# An antibody against a Micavibrio DUF736 protein, edit by edit

The surface our antibody covers is a stretch of strands and neighbouring loops on a DUF736 domain-containing protein from an unclassified Micavibrio. It offers a hydrophobic patch, an aspartate-rich edge and a short run of amide side chains. Every structure and outcome here is computed rather than measured, with effects on binding predicted from modelled interfaces.

The target: MSIIANMKKQENGSFEGKLKTATLNLHLKLQPIGDAEANDNKPDFRAKIGSFEAGAGWNKISDNQNPYISVQIDAPEFPNPIYANLVQKDDQYILIWSRQN

The starting antibody Fv: VH: DVQLQESGPSLVKPSQTLSLTCSVTGDSVTSRHWSWIRKFPGNRLEYMGYVTLAGSAFYNPSLKSRISITRDTSKNQYYLDLNSVTTEDTATYYCANNALAYWGQGTLVTVSA VL: DIVLTQSPATLSVTPGNSVSLSCRASQSVSNNLHWYQQKSHESPRLLIKAASTLASGIPSRFSGSGSGTDFTLSINSVETEDFGMYFCQQHTLSGSTFGGGTKLEIK

Backbone model:
């Protein structure tokens, strides 16, 4: 499991930071969705890389009762989708990646 | 089963620190996350923060750096410290588990000169 | 902060009738929305967790529905013991907030 971003929570409820991996150095934004339409499968966040709509995020609660955001992003240049969890550690928000198999 | 009881002063002067204790019985303070909530005059509830079962704490940003939530595992208690209080901090203070299924009876704290 | 807006502020009802209380979130919270009852001089009591799951010991005349931003607490055949304040609450990574409450009173 690897930390791939340090994110900051903004006043408008978005989370922003730099997605940094071995080859990536990109601006990632999780933008909250506030539509009135209810939908069981609707994400809670849009995930953007720069201006690119890269994916989505969902509010989750872990078995230990810790809230987190499940993030899925993909792009044509990615060999596979990136699955990561945004969690709070002390007063910081970190995006933690693990290989999905 | 699980019971929570708040204790502490009912009157605090402005600029002082409000300190409250929650005594937990029927469960260990290390077994759950534990929260503080307050209810202002006019029926507005505010979630103040919680301490984790590992001893870390998370706070409502509106309370900035003037809140501290700690625990004492040997006494099976957890605590609220709220610094630099004003009359706006007058409220009924509740301790609860973080799922908010078990609540103390609440304690009214008045901040007045 | 995620703002929860409850409506109406006050709801007058004759016992035996059914009512619905609304909670709307400023951002999507999935099903992370909970309902509480508070009667005069009592502590809040958990009614519904996770939008629709009835809490232990709560009568089946209470039910919850919704997801995302719009949530409803329904009370089928209101009883005299049901009068009091009702609050919604959300708890996500964005923080934890309560709605302003709905007062359920006798008509």
């Amino acid at each position: 499991m690897s930390i791939i971003a340090n994110m900051k929570k903004q006043e408008n409820g978005s989370f922003e930071g730099k997605l940094k991996t071995a080859t990536l150095n990109l601006h990632l934004k999780l933008q909250p969705i506030g539509d009135a339409e209810a939908n069981d499968n609707k994400p809670d966040f849009r995930a953007k890389i720069g201006s690119f709509e890269a994916g989505a995020g969902w509010n989750k609660i872990s078995d230990n009762q810790n809230p987190y955001i499940s993030v899925q992003i993909d792009a044509p240049e990615f060999p596979n989708p990136i699955y990561a969890n945004l969690v709070q550690k002390d007063d910081q928000y970190i995006l933690i990646w693990s290989r999905q198999n | 089963d699980v019971q929570l009881q708040e204790s502490g002063p009912s009157l605090v002067k402005p600029s002082q620190t409000l300190s409250l204790t929650c005594s937990v019985t029927g469960d260990s303070v290390t077994s759950r996350h534990w929260s503080w909530i307050r209810k202002f005059p006019g029926n507005r509830l505010e979630y103040m923060g919680y301490v984790t079962l590992a001893g870390s704490a998370f706070y409502n940003p509106s309370l900035k750096s003037r809140i501290s939530i700690t625990r004492d595992t040997s006494k099976n208690q957890y605590y609220l410290d709220l610094n630099s209080v004003t009359t706006e901090d007058t409220a009924t203070y509740y301790c609860a588990n973080n799922a908010l299924a078990y609540w103390g009876q609440g304690t009214l704290v008045t901040v007045s000169a | 902060d995620i703002v929860l807006t409850q409506s109406p502020a006050t709801l007058s009802v004759t016992p035996g009738n059914s009512v619905s209380l609304s909670c709307r979130a400023s951002q999507s919270v999935s099903n992370n929305l909970h309902w509480y009852q508070q009667k005069s001089h009592e502590s809040p009591r958990l009614l519904i967790k996770a939008a629709s799951t009835l809490a232990s010991g709560i009568p089946s005349r209470f039910s919850g529905s919704g997801s995302g931003t719009d949530f409803t607490l329904s009370i089928n055949s209101v009883e005299t013991e049901d009068f009091g304040m009702y609050f919604c609450q959300q708890h996500t990574l964005s923080g934890s907030t309560f709605g302003g409450g709905t007062k359920l009173e006798i008509k």

Numbering runs sequentially along each chain, and I call the antibody's residues heavy or light. Light CDR-L3 covers the hydrophobic patch, light CDR-L1 meets the acidic edge around target Asp44, and heavy CDR-H1 faces the amides of target Asn64, Gln65 and Asn66. Each round is compared with the parent sequence, meaning the best design so far.

## Round 1: light L93V

We begin with light L93V, which comes out far behind in the prediction. Light Leu93, in CDR-L3, nestles against target Phe15, Pro67, Tyr68, Ile69, Leu86 and Tyr93. With valine, the antibody cannot be placed reliably. Valine is still hydrophobic but is shorter and branches closer to the backbone, so it may fail to fill the patch.

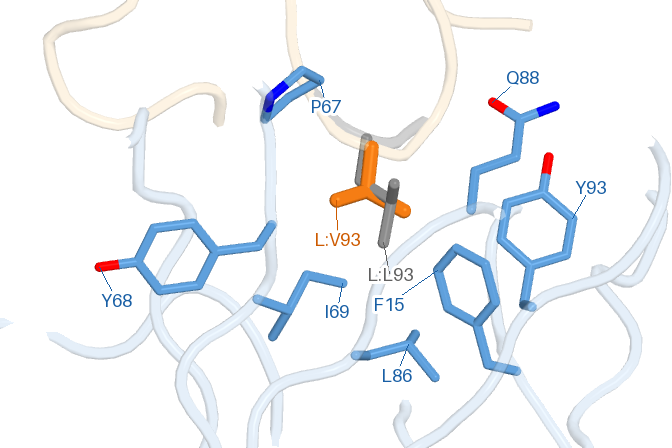
Light L93V, with the old side chain in gray, the new one in orange, and target residues including Phe15, Ile69 and Tyr93 in blue. Each close-up shows one of several predicted models, with close polar atoms joined by dashes; the description keeps to bonds found in a majority of the models.

## Round 2: heavy H33Y and light S30A

Heavy H33Y and light S30A together fall far behind. In the parent sequence, heavy His33 lies against target Gln65 and hydrogen-bonds to target Asn66 and the Asn64 backbone, while light Ser30 bonds to target Asp44. Tyrosine adds bulk and alanine removes a hydroxyl. Either could hurt, and the variant's pose is too uncertain to separate them.

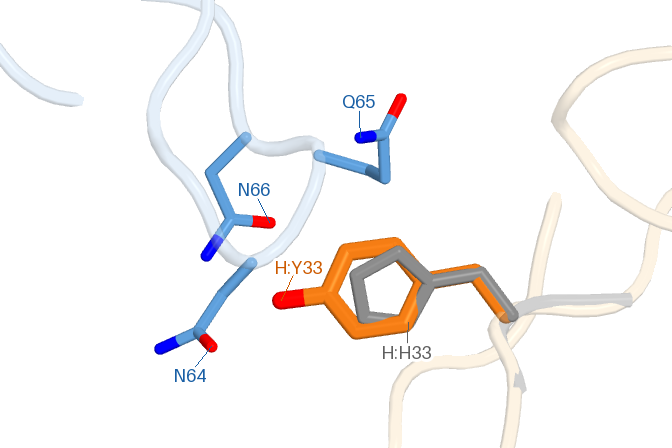
Heavy H33Y, laid onto the parent's pose, with target Asn64, Gln65 and Asn66.

## Round 3: light S28D

The prediction puts light S28D far behind. Light Ser28, in CDR-L1, hydrogen-bonds to target Asp44 through its hydroxyl and to target Ile33 and Asn59 through its backbone. We have no trustworthy structure for the variant, but a carboxylate beside target Asp44 would plausibly replace a hydrogen bond with repulsion.

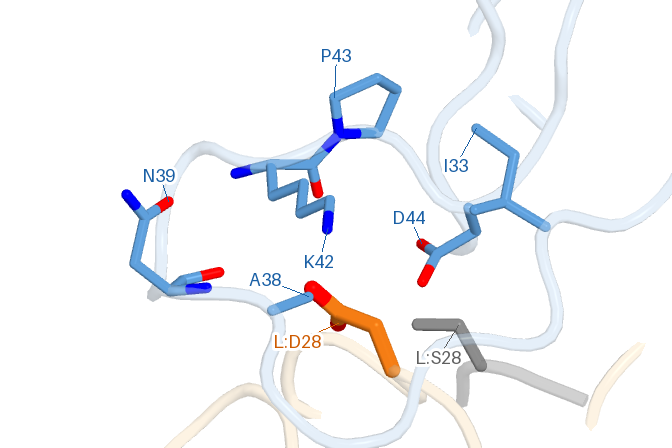
Light S28D with target Ile33, Pro43 and Asp44.

## Round 4: heavy Y50H and light L93F

Pairing heavy Y50H with light L93F leaves the design far behind. Heavy Tyr50, in CDR-H2, only grazes target Asn66 and Pro67, whereas light Leu93 is surrounded by the hydrophobic patch. A rigid phenyl ring may fit poorly there, though with paired edits and an unsettled pose we cannot assign the loss.

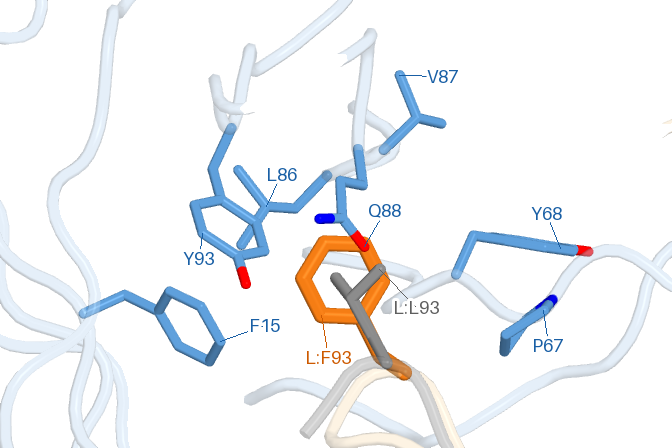
Light L93F with target Phe15, Pro67, Leu86 and Tyr93.

## Round 5: light L93D

Light L93D trails the parent sequence by a wide margin. Leucine's fit against the target's rings and aliphatic side chains gives way to an uncertain placement. Aspartate has roughly the same shape, so the likely problem is the cost of stripping water from a charge in hydrophobic surroundings.

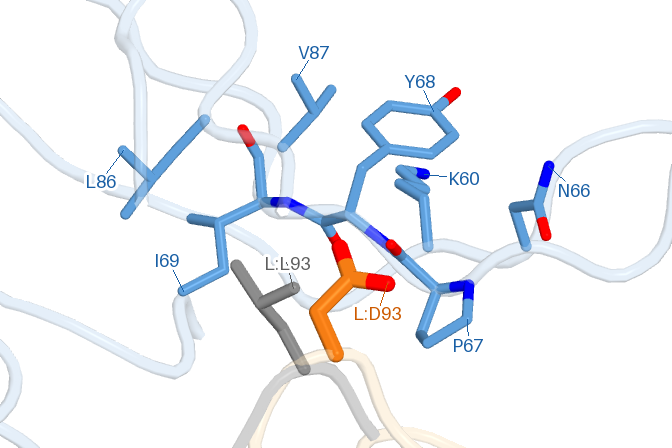
Light L93D, laid onto the parent's pose, with target Pro67, Tyr68, Ile69 and Leu86.

## Round 6: light L93M and light S96T

Light L93M with light S96T comes out behind, though less severely than the earlier variants. Light Ser96, also in CDR-L3, has no consistent target partner, and the new contacts cannot be read with confidence. Flexible, hydrophobic methionine may partly stand in for leucine, but the accompanying edit clouds that inference.

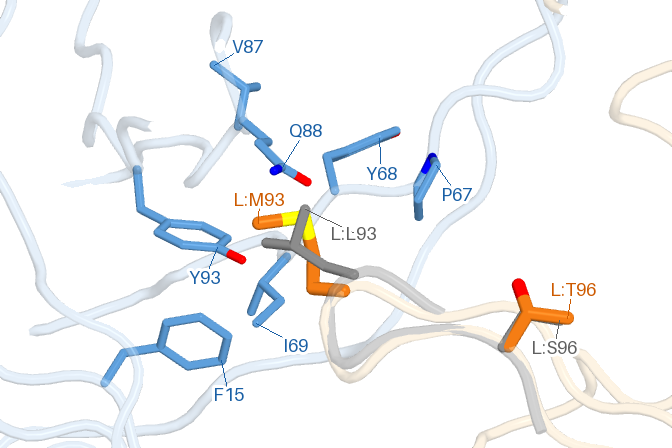
Light L93M and S96T with target Phe15, Pro67, Ile69 and Tyr93.

## Round 7: heavy N98K and light T92K

With heavy N98K and light T92K, the design lands far behind. Heavy Asn98, in CDR-H3, just brushes target Gln65, and light Thr92, in CDR-L3, rests on target Asn59. No dependable pose emerges for the lysines. A long, charged side chain may be hard to accommodate at either site.

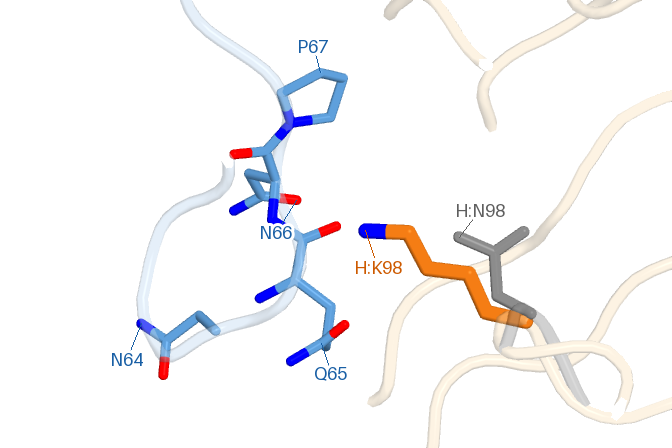
Heavy N98K, laid onto the parent's pose, with target Asn64, Gln65, Asn66 and Pro67.

## Round 8: light S28K

Light S28K comes out far behind in the prediction. You might expect lysine to suit target Asp44, yet the modelled complex loses its clear arrangement. Since both charges fare badly here, I infer that serine's small size and short-range hydrogen bond are what matter, letting the loop lie close to target Ile33.

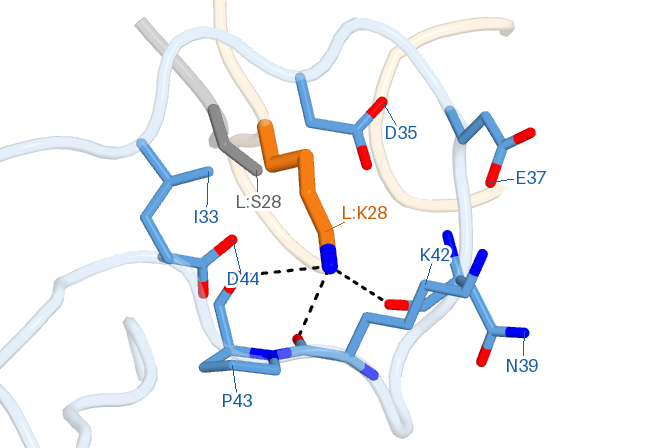
Light S28K with target Ile33, Asp35, Glu37 and Asp44.

## Round 9: light Q27E and light S30R

Light Q27E and light S30R, both in CDR-L1, finish far behind. Light Gln27 ordinarily leans on target Pro32, and light Ser30 holds target Asp44 through both backbone and hydroxyl. Where the replacements sit is unclear. Glutamate brings negative charge toward an acidic edge, and arginine may be too large for serine's place.

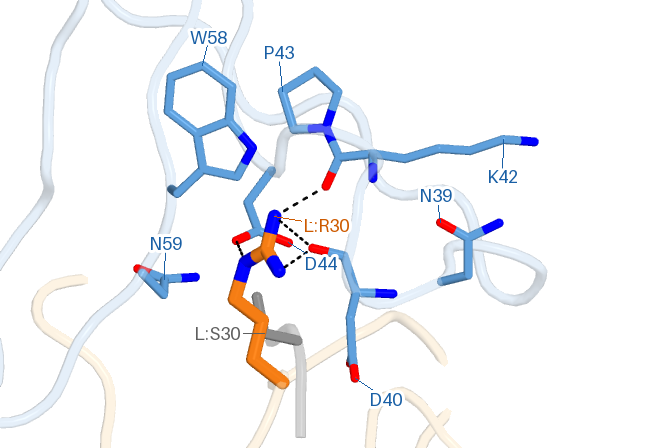
Light S30R with target Asp40, Asp44, Trp58 and Asn59.

## Round 10: light H91L and light T92D

Combining light H91L and light T92D puts us far behind. In the parent sequence, light His91 touches target Pro67 and light Thr92 touches target Asn59. The variant has no reliable geometry, so losing a flat ring and adding a charge beside the hydrophobic patch both remain possible causes.

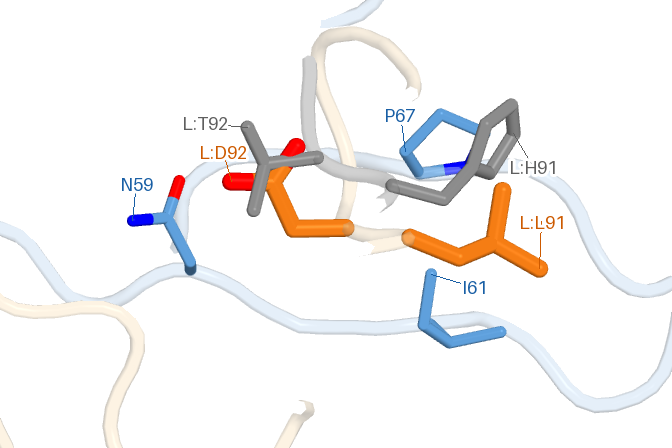
Light H91L and T92D, laid onto the parent's pose, with target Asn59, Ile61 and Pro67.

## Round 11: heavy N98G

Heavy N98G comes out far ahead in the prediction. The asparagine only skims target Gln65, and glycine makes no lasting contact, so the contacts do not explain the gain. Perhaps removing the side chain relieves crowding or lets CDR-H3 bend more comfortably. We carry this edit into the parent sequence.

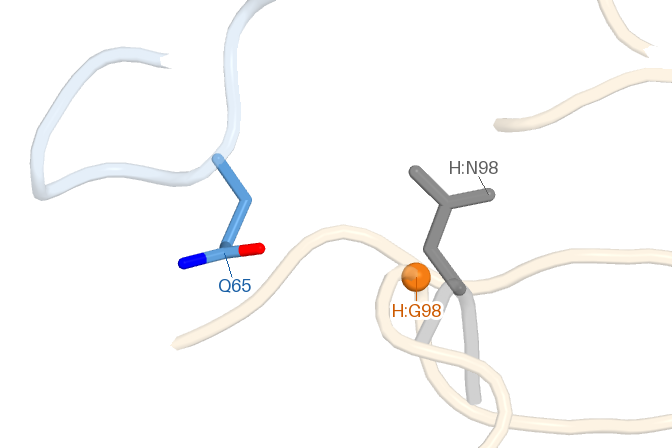
Heavy N98G with target Gln65.

## Round 12: heavy A54S and light H91F

Heavy A54S with light H91F moves ahead. Heavy position 54, in CDR-H2, has no steady partner before or after, while light Phe91 keeps histidine's contact with target Pro67. A less polar ring may suit proline's hydrocarbon face, but neither edit is tested alone, so neither gets the credit. Both join the parent sequence.

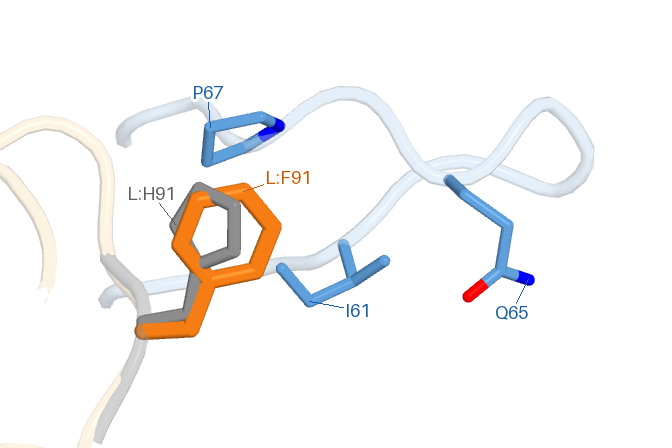
Light H91F with target Ile61, Gln65 and Pro67.

## Round 13: heavy H33Q and light S94E

Heavy H33Q and light S94E drop far behind. Heavy Gln33 bonds to the backbone of target Gln65 but gives up histidine's bonds to target Asn64 and Asn66. Light Glu94, in CDR-L3, keeps the backbone bond to target Lys9 and adds packing against target Gly13 and Phe15. Light Thr69 also gains a bond to the backbone of target Ala36. The lost bonds may outweigh these additions, although either edit could be responsible.

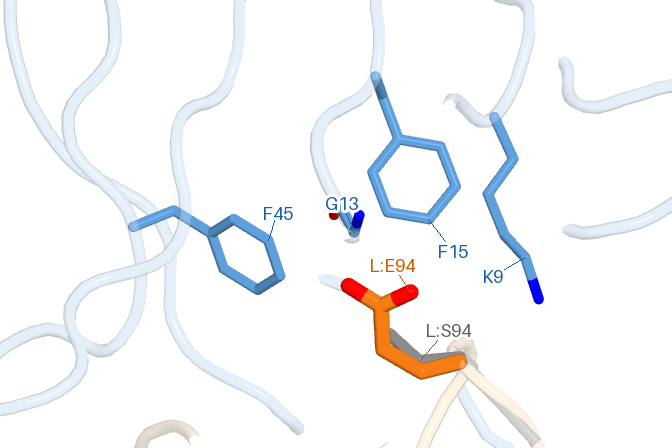
Light S94E with target Lys9, Gly13, Phe15 and Phe45.

## Round 14: light S30A

On its own, light S30A comes out far behind. The backbone still bonds to target Asp44, but the side-chain bond disappears. So large a loss from so small an edit suggests that the hydroxyl matters greatly, and that its removal may also contribute in round 2.

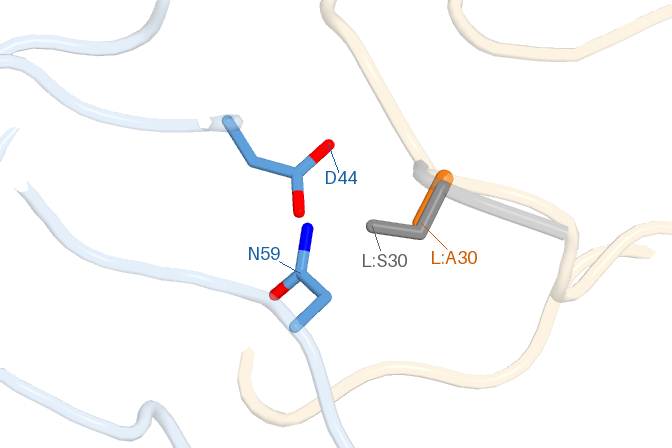
Light S30A with target Asp44 and Asn59.

## Round 15: light S30D

The prediction places light S30D far behind. Aspartate keeps the backbone bond to target Asp44 and forms a salt bridge with target Lys60, while light Arg24 and Thr69 gain contact with target Asp35. However, a negative charge now sits beside target Asp44 in place of the hydroxyl, which apparently costs more than the new contacts return.

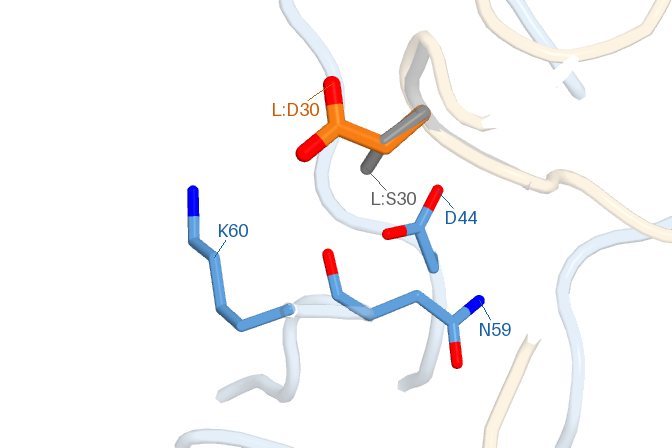
Light S30D with target Asp44, Asn59 and Lys60.

## Round 16: heavy H33N

Heavy H33N comes out ahead. Asparagine preserves the bonds to target Asn66 and the Asn64 backbone, and trades packing against target Gln65 for a bond to its backbone. Elsewhere, heavy Leu53 now meets target Asn64, heavy Ala99 meets target Gln65, and light Phe91 reaches target Ile61. This compact amide, a carbon shorter than glutamine, seems to let the surfaces settle closer. The edit enters the parent sequence.

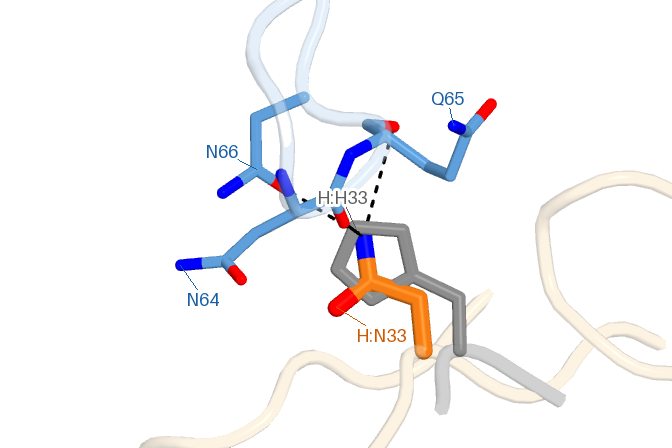
Heavy H33N with target Asn64, Gln65 and Asn66.

## Round 17: heavy Y50A

Heavy Y50A falls behind the parent sequence. Tyrosine makes only glancing contact with target Asn66 and Pro67, and alanine has no regular contact at all. That small difference hardly explains the result, so the ring may also support the neighbouring antibody loops. We keep tyrosine.

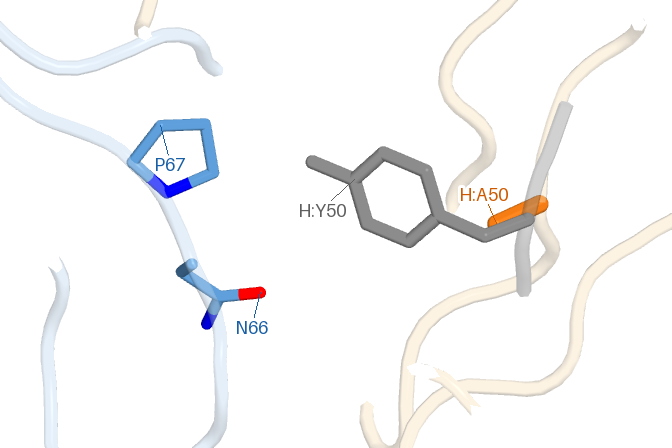
Heavy Y50A with target Asn66 and Pro67.

## Round 18: light S94D

Light S94D comes out about level in the prediction. Aspartate retains the backbone bond to target Lys9 and adds a salt bridge to it, while light Leu93 loses a contact with target Gln88. These changes may cancel, or the salt bridge may only repay the cost of displacing water. Serine stays.

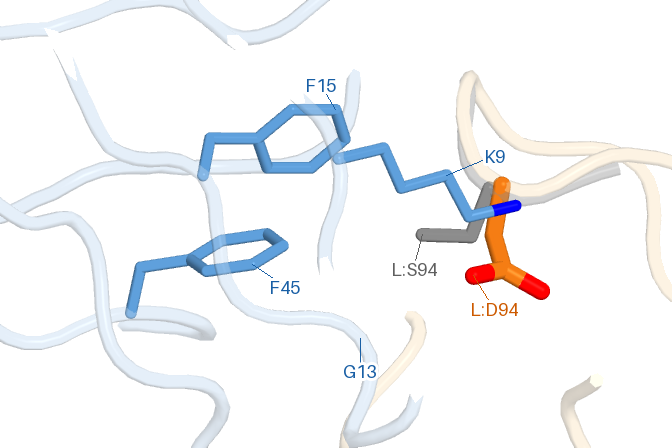
Light S94D with target Lys9, Gly13, Phe15 and Phe45.

## What this target wants from a binder

The best design overall carries heavy H33N, A54S and N98G together with light H91F. It comes out far ahead of the start in the prediction, and its interface is modelled with confidence.

Its sequence: VH: DVQLQESGPSLVKPSQTLSLTCSVTGDSVTSRNWSWIRKFPGNRLEYMGYVTLSGSAFYNPSLKSRISITRDTSKNQYYLDLNSVTTEDTATYYCANGALAYWGQGTLVTVSA VL: DIVLTQSPATLSVTPGNSVSLSCRASQSVSNNLHWYQQKSHESPRLLIKAASTLASGIPSRFSGSGSGTDFTLSINSVETEDFGMYFCQQFTLSGSTFGGGTKLEIK

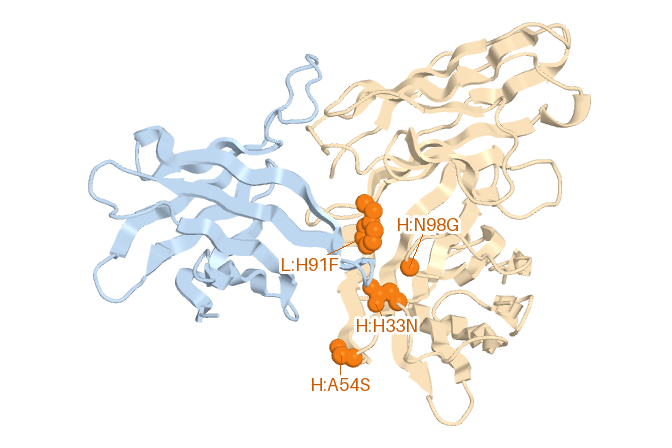
The whole final complex, with the target in pale blue, the antibody in pale orange and side chains that differ from the start as orange spheres.

At the hydrophobic patch, the predictions favor leucine at light 93. Valine and aspartate lose on their own, and phenylalanine and methionine lose within pairs. Beside it, the favored design sets aromatic light Phe91 against target Ile61 and Pro67, and keeps neutral light Thr92 on target Asn59.

At the acidic edge, they favor small hydrogen-bond donors, with light Ser28 and Ser30 both engaging target Asp44. Along the amide run, they favor a compact polar residue, heavy Asn33, over histidine, while the pairs containing glutamine or tyrosine there fall far behind. They also prefer glycine at heavy 98 and tyrosine at heavy 50, although neither makes much direct contact.

What they disfavor is removing the light Ser30 hydroxyl, resizing light Leu93, or putting charge at light 28, 30 or 93. Even a new salt bridge brings no net predicted gain in these rounds. On this surface, the predictions favor neutral side chains that fit closely and keep the hydrogen bonds to target Asp44, Asn64 and Asn66 intact.